# Designing an antibody Fv against a bacterial ferredoxin

Our target was the ferredoxin subunit of a bacterial 3-phenylpropionate/trans-cinnamate dioxygenase.

The target sequence: MPEFEVTRVTAVQEGEARGFVVGREEIVLCKVDGEIYALQGLCSHEALPLDGGEVEDGILTCEWHGARFDVRTGAVCSPPASVALRGFDTRVDDEGRVFVTIG

The starting Fv, with each chain numbered sequentially: VH: QVQLVESGGGVVQPGRSLRLSCAASGFTINDHNMHWVRQTTGKGLEWVAIIFRGRDIKYYADSVKGRLTISRDNSKNTLYLQMNSLRVEDTALYYCARGMYRIGRYYGAFDIWGQGTMVTVSS VL: DIQMTQSPSTLSASVGDRVTITCRASQSIDNKLAWYQQKPGKAPNLLIYKASKLHSGVPSRFSGSGSGTEFTLTISSLQPDDFATYYCQQSQLPRTFGQGTRVEIK

A model of the two together, with the target as the first chain:
Amino acid sequence: MPEFEVTRVTAVQEGEARGFVVGREEIVLCKVDGEIYALQGLCSHEALPLDGGEVEDGILTCEWHGARFDVRTGAVCSPPASVALRGFDTRVDDEGRVFVTIG
Amino acid sequence: QVQLVESGGGVVQPGRSLRLSCAASGFTINDHNMHWVRQTTGKGLEWVAIIFRGRDIKYYADSVKGRLTISRDNSKNTLYLQMNSLRVEDTALYYCARGMYRIGRYYGAFDIWGQGTMVTVSS
Amino acid sequence: DIQMTQSPSTLSASVGDRVTITCRASQSIDNKLAWYQQKPGKAPNLLIYKASKLHSGVPSRFSGSGSGTEFTLTISSLQPDDFATYYCQQSQLPRTFGQGTRVEIK
């Protein structure tokens, strides 16, 4: 499975959903309690962008219709979404580089 | 300074088309969610459409879906609203507006508005 | 769609008065509410975002409060520049506005 260097851990703040295009995938990176998680970058409800959404208590909220997702698992926490977000494996190296495995 | 200037409004008959333009200066439109909002004395302010920053993803109010199309031309730093099959109820002052954005967050408000361009649809 | 209802529709007040405008959402919008001021012949200007955050350059006599379905814009001491129409706006899609509150000189 290809691994891509995406950003630095310092570029992703607690409370943020930062959007990236990696290969052919839109993804968002979220930081929860210092840990980086990667999810699909488009909301499963109507494929609207998740970047810029609020992350609070490990829950990502899509700003457009208010769907909520568990950041760690991608699971739906509230409507209008009914399908979990795809998650991707992440790795942070000693230099603070964030890698995401696509595929 | 940051500015939005709309143009292209006018008087047209029902069923006809117009294209509105919104020229941006002082910022790059592709870096922001950009919107059209219209205003009448009867219905007040009505959101029309969004085009998302950096993407060709668009979303429309039900009242205009299939008839109005939002777009942008990054080389001209200009937002457009193509208006087809116009109806009397589309008569309004049309604003373009910038969605408020700070690093990593949208705040759901419009922080910059143009002064509007008037569209009148009448027979 | 989320309906936004403002009250009152019109308010007469004198310079120095404390003015309160209420906005009610048809369902919870958490704190995703903005307030705008609009003067005749001008575009709306942002006052408050995220229910209570004052936009840059807006005088501190303006404040916002509320969450869920009920929100309030307060002008602590009305100034001559504050006679205008005020709108609330919720930020889900489609975005929707209240019908407006016109603040007039008494």

Every structure here, and every gain, loss or tie in binding, is a computational estimate rather than a measurement.

## 1. H:D56→N

We began with H:D56→N, which was predicted to render the binder neither more nor less potent at binding the target. (H: and L: mark the heavy and light chains; residues without a prefix belong to the target.)

Neither the aspartate nor the asparagine at this CDR-H2 position kept in steady contact with the target, so the lost charge apparently mattered little. Elsewhere, L:K50 picked up a salt bridge to E54, with no evident benefit. We kept the starting design.

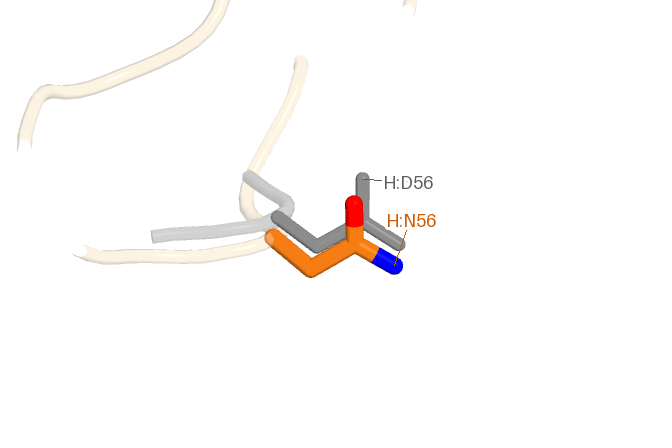
H:D56→N, with the old side chain in gray and the new one in orange; target residues, blue in these close-ups, are too distant to be drawn here. Throughout, dashed lines are the polar contacts of just the one model drawn; a bond that most other predictions lack is treated as absent in the text.

## 2. H:N33→V

Grafting H:N33→V onto the starting design left its predicted grip on the target about the same.

In CDR-H1, the asparagine had only grazed W64, whereas valine settled against that tryptophan, a natural partner for a nonpolar side chain. H:Y106 also gained contact with E63. But it gave up its hydrogen bond to D51, and H:R55 came away from P49. Perhaps the gains and losses cancelled, and we left this mutation behind.

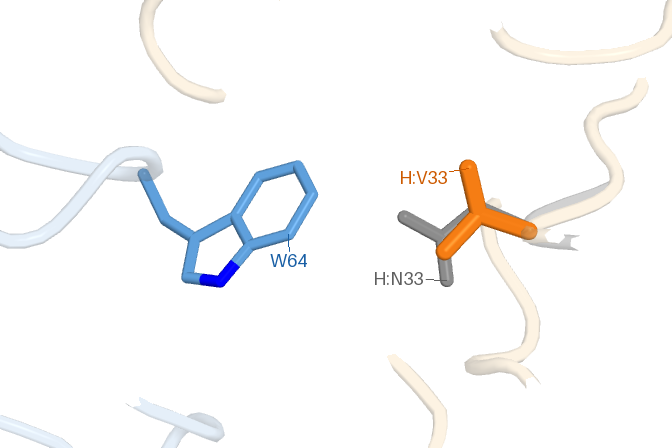
H:N33→V beside the target's W64.

## 3. H:I103→L and H:Y106→G

Next came two mutations in CDR-H3, H:I103→L and H:Y106→G. According to the prediction, they made the binder no better or worse at holding the target.

Leucine, like isoleucine, merely brushed E16. The tyrosine had lain against D51, G52 and W64 and hydrogen-bonded to D51. Glycine lost all that but kept the backbone-to-backbone hydrogen bond with G52. Around it, charges rearranged: L:R95 took over from L:K32 in pairing with E63, L:K50 reached E54, and H:R53 came near the similarly charged R18.

Notice that a whole aromatic ring went missing at no net cost, which suggested it was dispensable. Neither mutation was kept.

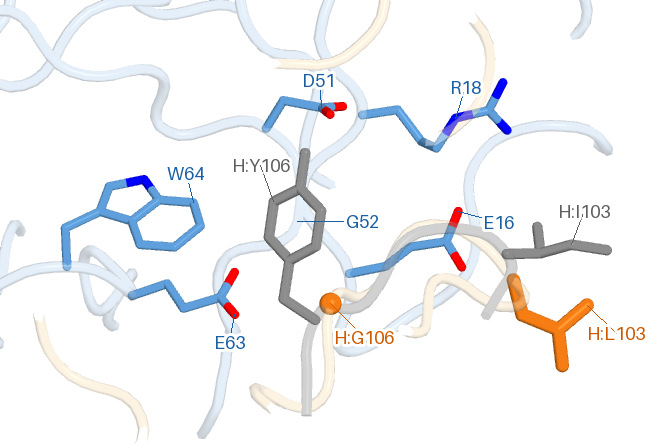
H:I103→L and H:Y106→G with the target's E16, R18, D51, G52, E63 and W64.

## 4. H:R53→H and L:S91→E

For the variant with H:R53→H and L:S91→E, predicted binding deteriorated sharply.

It could not be placed on the target with confidence, so we could reason only from the old contacts. H:R53, in CDR-H2, had formed a salt bridge with D51, which a shorter, mostly neutral histidine would struggle to maintain. L:S91, in CDR-L3, had sat just within reach of E63, where a glutamate would put acid next to acid. Either could have done the damage, and we dropped both.

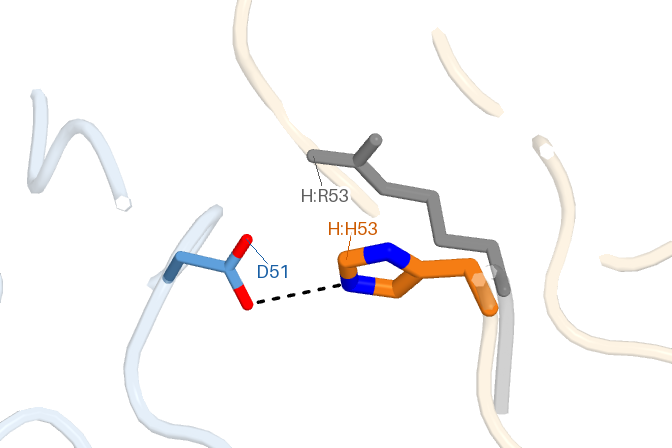
H:R53→H near the target's D51.

## 5. L:R95→F

The computed verdict on L:R95→F was improved binding.

This CDR-L3 arginine had made only glancing contact with W64. Phenylalanine rested against the tryptophan, and that aromatic, water-excluding contact was the likely source of the gain. L:K32 also found a hydrogen bond to the backbone of E63.

There were losses too: H:I50 left W64, H:Y106 lost its hydrogen bond to D51, and L:K32 let go of E54. Even so, this became the best design so far, and we carried L:F95 forward.

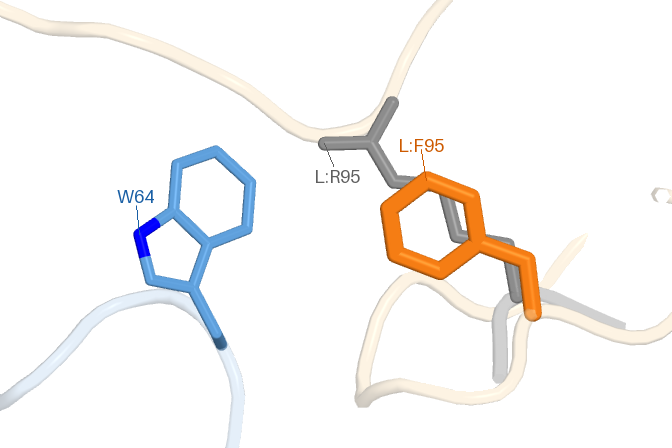
L:R95→F beside the target's W64.

## 6. L:K32→R

In the model, L:K32→R rendered the binder neither more nor less potent.

The lysine, in CDR-L1, had engaged E63 through both a salt bridge and a hydrogen bond to its backbone. Arginine kept only the hydrogen bond. That particular salt bridge therefore seemed to be worth little, as is often the case when charges are exposed to water. We stayed with lysine.

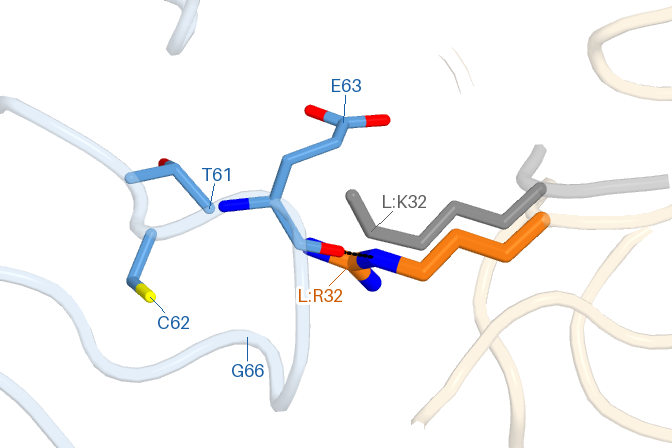
L:K32→R with the target's T61, C62, E63 and G66.

## 7. H:I57→V and H:R105→L

Grafting H:I57→V and H:R105→L onto the best design so far greatly loosened its predicted grip, and no reliable binding arrangement emerged.

Consider what had been there. H:I57, in CDR-H2, had nestled against L42 and P49, and valine offered less reach. H:R105, in CDR-H3, had hydrogen-bonded to the G52 backbone, leaned on E54 and formed a salt bridge with E63. Leucine could supply neither the hydrogen bond nor the charge. That looked like the larger chemical change, but we could not separate the two mutations, and neither was retained.

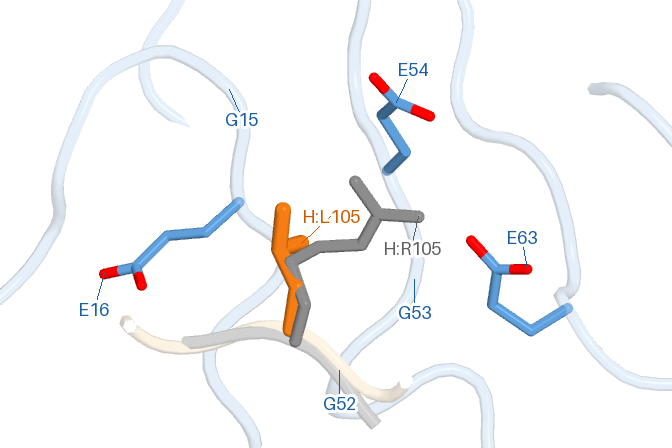
H:R105→L with the target's G15, E16, G52, G53, E54 and E63.

## 8. H:F52→Y

According to the prediction, H:F52→Y made the binder much worse at holding the target.

This CDR-H2 phenylalanine had fitted among L48, P49 and W64, a nonpolar patch on the target's loops. Tyrosine added just a hydroxyl, yet the model no longer settled on a convincing complex. Plausibly the site had no room for that group, or no hydrogen-bonding partner to repay its burial. Phenylalanine stayed.

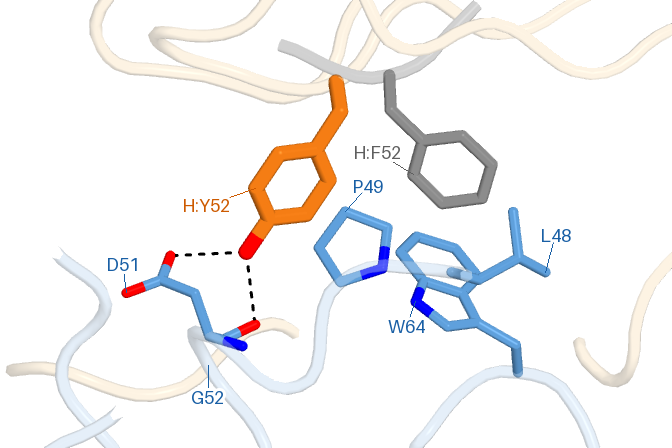
H:F52→Y with the target's L48, P49, D51, G52 and W64.

## 9. H:G108→Y

For the H:G108→Y variant, binding was likewise predicted to deteriorate sharply.

The CDR-H3 glycine had only skimmed E63 and W64, and with tyrosine there was no trustworthy complex to inspect. A large ring may have crowded those residues, or the loop may have needed a backbone shape that glycine adopts easily. So a light contact did not necessarily mean spare room, and we kept the glycine.

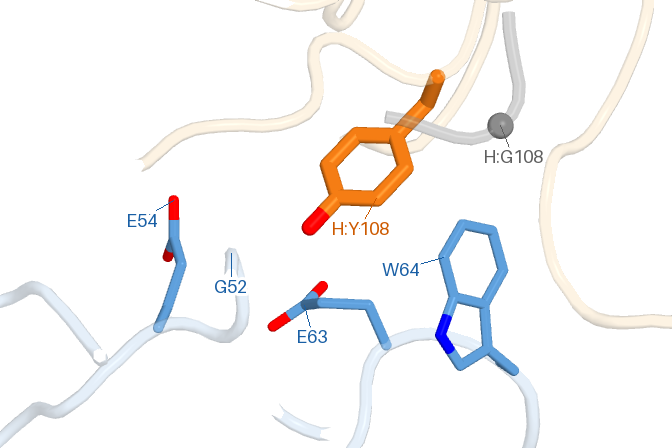
H:G108→Y with the target's G52, E54, E63 and W64.

## 10. H:F52→L

The computed verdict on H:F52→L was greatly reduced binding, again without a dependable placement on the target.

Leucine was still nonpolar, but it lacked the broad, flat face that phenylalanine had presented to L48, P49 and W64. Put this beside step 8: both a slightly larger, more polar side chain and a smaller aliphatic one fared badly. We inferred a close fit to the phenyl ring itself, which stayed in place.

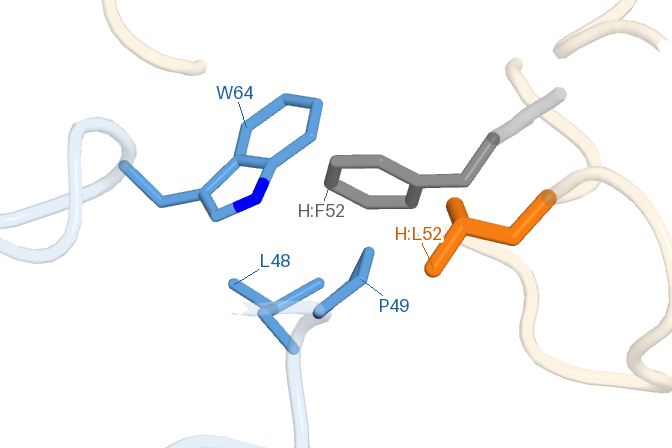
H:F52→L with the target's L48, P49 and W64.

## 11. H:I103→N and L:K32→R

Together, H:I103→N and L:K32→R were predicted to render the binder more potent.

The isoleucine had no steady contact in this background, and asparagine just reached E16. L:R32 traded the lysine's bonds with E63 for light contacts along T61, C62, E63 and G66, while L:K50 formed a salt bridge with E63.

Recall that L:K32→R alone had been neutral in the same background. That pointed to H:I103→N, on its own or in combination, though the contacts did not really explain the gain. We carried both into the new best design so far.

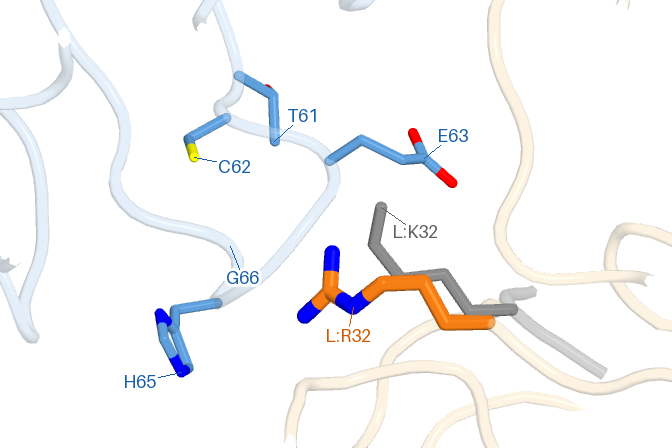
L:K32→R with the target's T61, C62, E63, H65 and G66.

## 12. H:R105→K and L:K50→R

Grafting H:R105→K and L:K50→R onto that design loosened its predicted grip.

Both mutations preserved charge. H:R105 had hydrogen-bonded to the G52 backbone, lain along G53 and E54, and paired with E63; lysine engaged only E54, now through a salt bridge. In CDR-L2, L:R50 bridged to E54 as well as E63, and L:R32 also paired with E63.

So salt bridges were plentiful, yet they did not help. The lost arginine contacts along G52 and G53 may have mattered more, although neither mutation was tested alone. We set both aside.

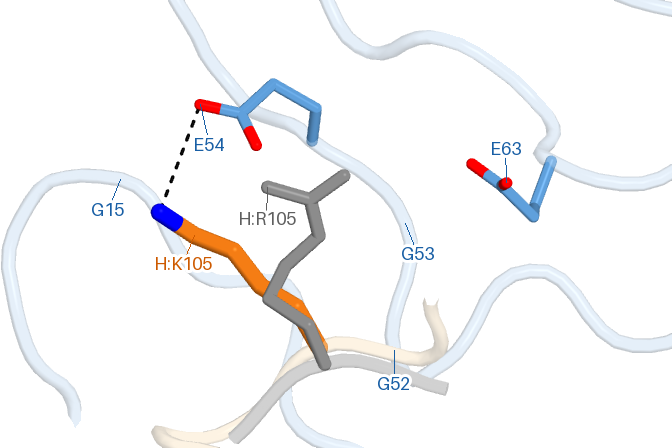
H:R105→K with the target's G15, G52, G53, E54 and E63.

## 13. L:H55→Q

According to the prediction, L:H55→Q made the binder no better or worse at holding the target.

Neither histidine nor glutamine at this CDR-L2 position made lasting contact with the target. As in step 1, a mild change away from the contact surface had little to act on, and we did not adopt it.

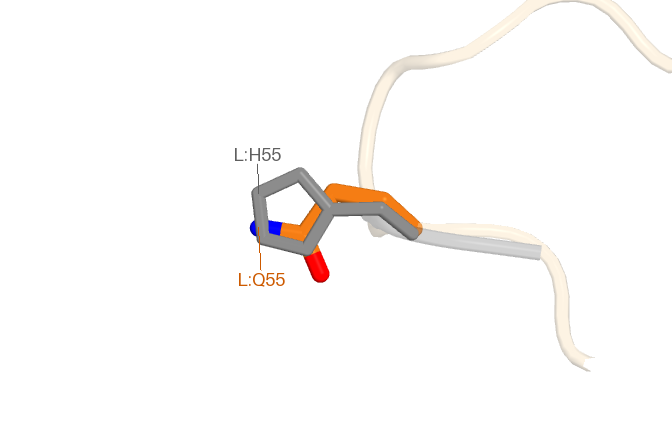
L:H55→Q, with no target residue near enough to be drawn.

## 14. H:Y59→L and L:R32→K

For the variant with H:Y59→L and L:R32→K, binding probably deteriorated, going by the model.

The CDR-H2 tyrosine had hydrogen-bonded to E46 and rested on L48 and H65. Leucine, shorter and without a hydroxyl, held on to none of them. Meanwhile, the restored lysine recovered its hydrogen bond and salt bridge with E63, and L:K50 lost its own bridge there.

Since lysine and arginine had tied in step 6, the missing tyrosine was the likelier cause, though the background had changed since then. We kept neither mutation.

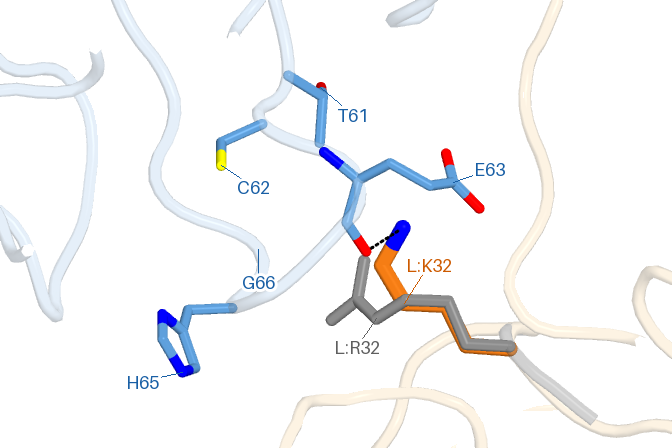
L:R32→K with the target's T61, C62, E63, H65 and G66.

## 15. H:Y106→V

The computed verdict on H:Y106→V was greatly improved binding.

Valine preserved the backbone hydrogen bond with G52 and the contacts with G52 and W64, and it also fitted against E63. Over in CDR-H2, H:R55 left P49 and its salt bridge with D51 to lie against F20 and V21, on a target strand.

Think back to step 3, where glycine, in a double mutant, had roughly matched tyrosine. One reading was that the ring was bulkier than ideal and glycine filled nothing, while compact, branched valine suited the space. We carried H:V106 forward in the new best design so far.

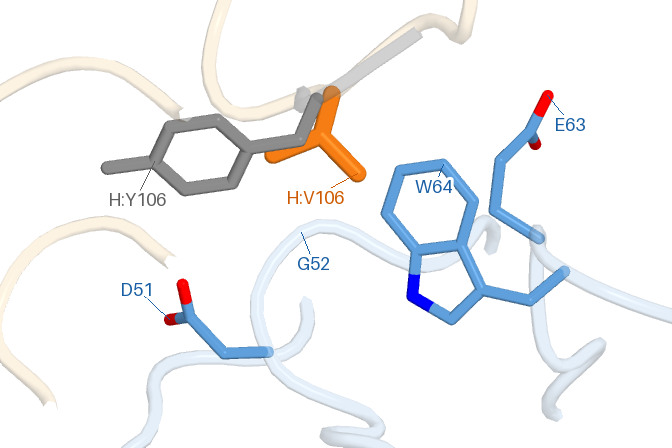
H:Y106→V with the target's D51, G52, E63 and W64.

## 16. H:V106→R

At the same position, H:V106→R was predicted to render the binder far less potent.

Arginine kept the interactions with G52 and gained a salt bridge to D51, which might sound attractive on so acidic a surface. But it lost valine's contacts with E63 and W64. H:R55 also swung from F20 and V21 back to P49, and L:K50 switched from E63 to E54. A snug nonpolar fit appeared to be worth more here than an ion pair, so valine stayed.

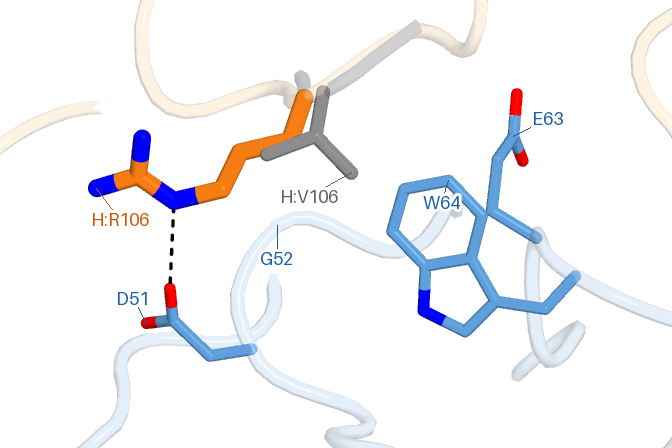
H:V106→R with the target's D51, G52, E63 and W64.

## 17. H:N103→E

Grafting H:N103→E onto the best design so far left its predicted grip essentially unchanged.

Glutamate, like asparagine, was at most in fleeting contact with E16, perhaps too loosely for their like charges to matter. H:R55 lost its contacts with F20 and V21 at no clear cost, which suggested that these were not the main source of the gain in step 15. We kept asparagine.

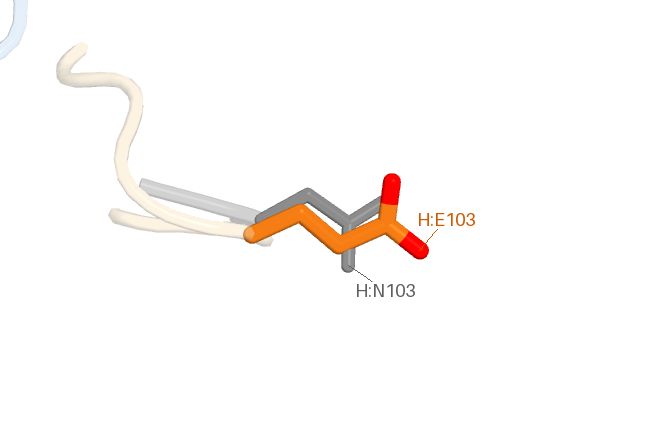
H:N103→E, with no target residue close enough to be shown.

## 18. L:L93→H

According to the prediction, L:L93→H made the binder much worse at holding the target.

This CDR-L3 leucine had lain against W64 while its backbone hydrogen-bonded to the W64 backbone and to H65. Histidine touched H65 but lost the W64 contact and the hydrogen bonds. Leucine's fit had presumably held the backbone where those bonds could form, so a side-chain change cost main-chain interactions as well. We kept leucine.

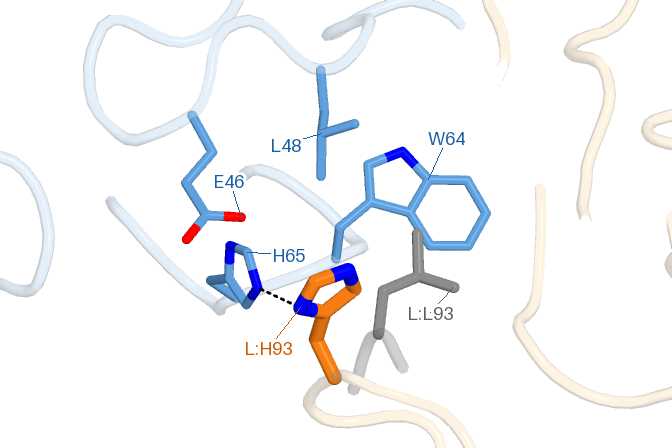
L:L93→H with the target's E46, L48, W64 and H65.

## What this target wants from a binder

The best design overall came from step 15. It carried H:I103→N, H:Y106→V, L:K32→R and L:R95→F, and it was predicted to bind far better than the start, with a confidently modelled interface.

Its sequence was: VH: QVQLVESGGGVVQPGRSLRLSCAASGFTINDHNMHWVRQTTGKGLEWVAIIFRGRDIKYYADSVKGRLTISRDNSKNTLYLQMNSLRVEDTALYYCARGMYRNGRVYGAFDIWGQGTMVTVSS VL: DIQMTQSPSTLSASVGDRVTITCRASQSIDNRLAWYQQKPGKAPNLLIYKASKLHSGVPSRFSGSGSGTEFTLTISSLQPDDFATYYCQQSQLPFTFGQGTRVEIK

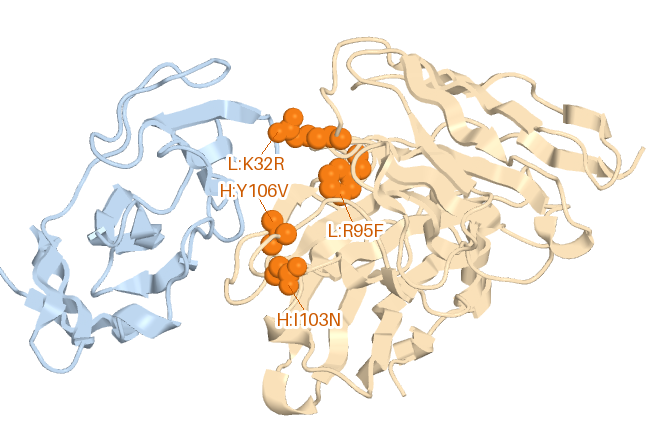
The whole final complex, with the target in pale blue, the binder in pale orange and the side chains that differ from the start as orange spheres.

So what did the predictions favor? Above all, they favored well-fitted nonpolar side chains around W64: phenylalanine at H:52, spanning L48, P49 and W64, along with valine at H:106, leucine at L:93 and phenylalanine at L:95. Backbone hydrogen bonds accompanied this core, from H:V106 to G52 and from L:L93 to W64 and H65. Beside it, H:I57 covered P49 and H:Y59 covered L48.

Around that core, the favored design met the target's acids with basic residues: H:R53 at D51, H:R55 at E26, H:R105 at E54 and E63, and L:K50 at E63, with L:R32 bonded to the E63 backbone. The case for keeping H:R53, H:I57, H:Y59 and H:R105 came only from paired mutations, so it was less certain.

The predictions argued against tyrosine or leucine at H:52, a bulky ring in place of H:G108, histidine at L:93 and, tentatively, an acid at L:91 near E63. Most generally, they argued against giving up close contact with W64 for the sake of another salt bridge.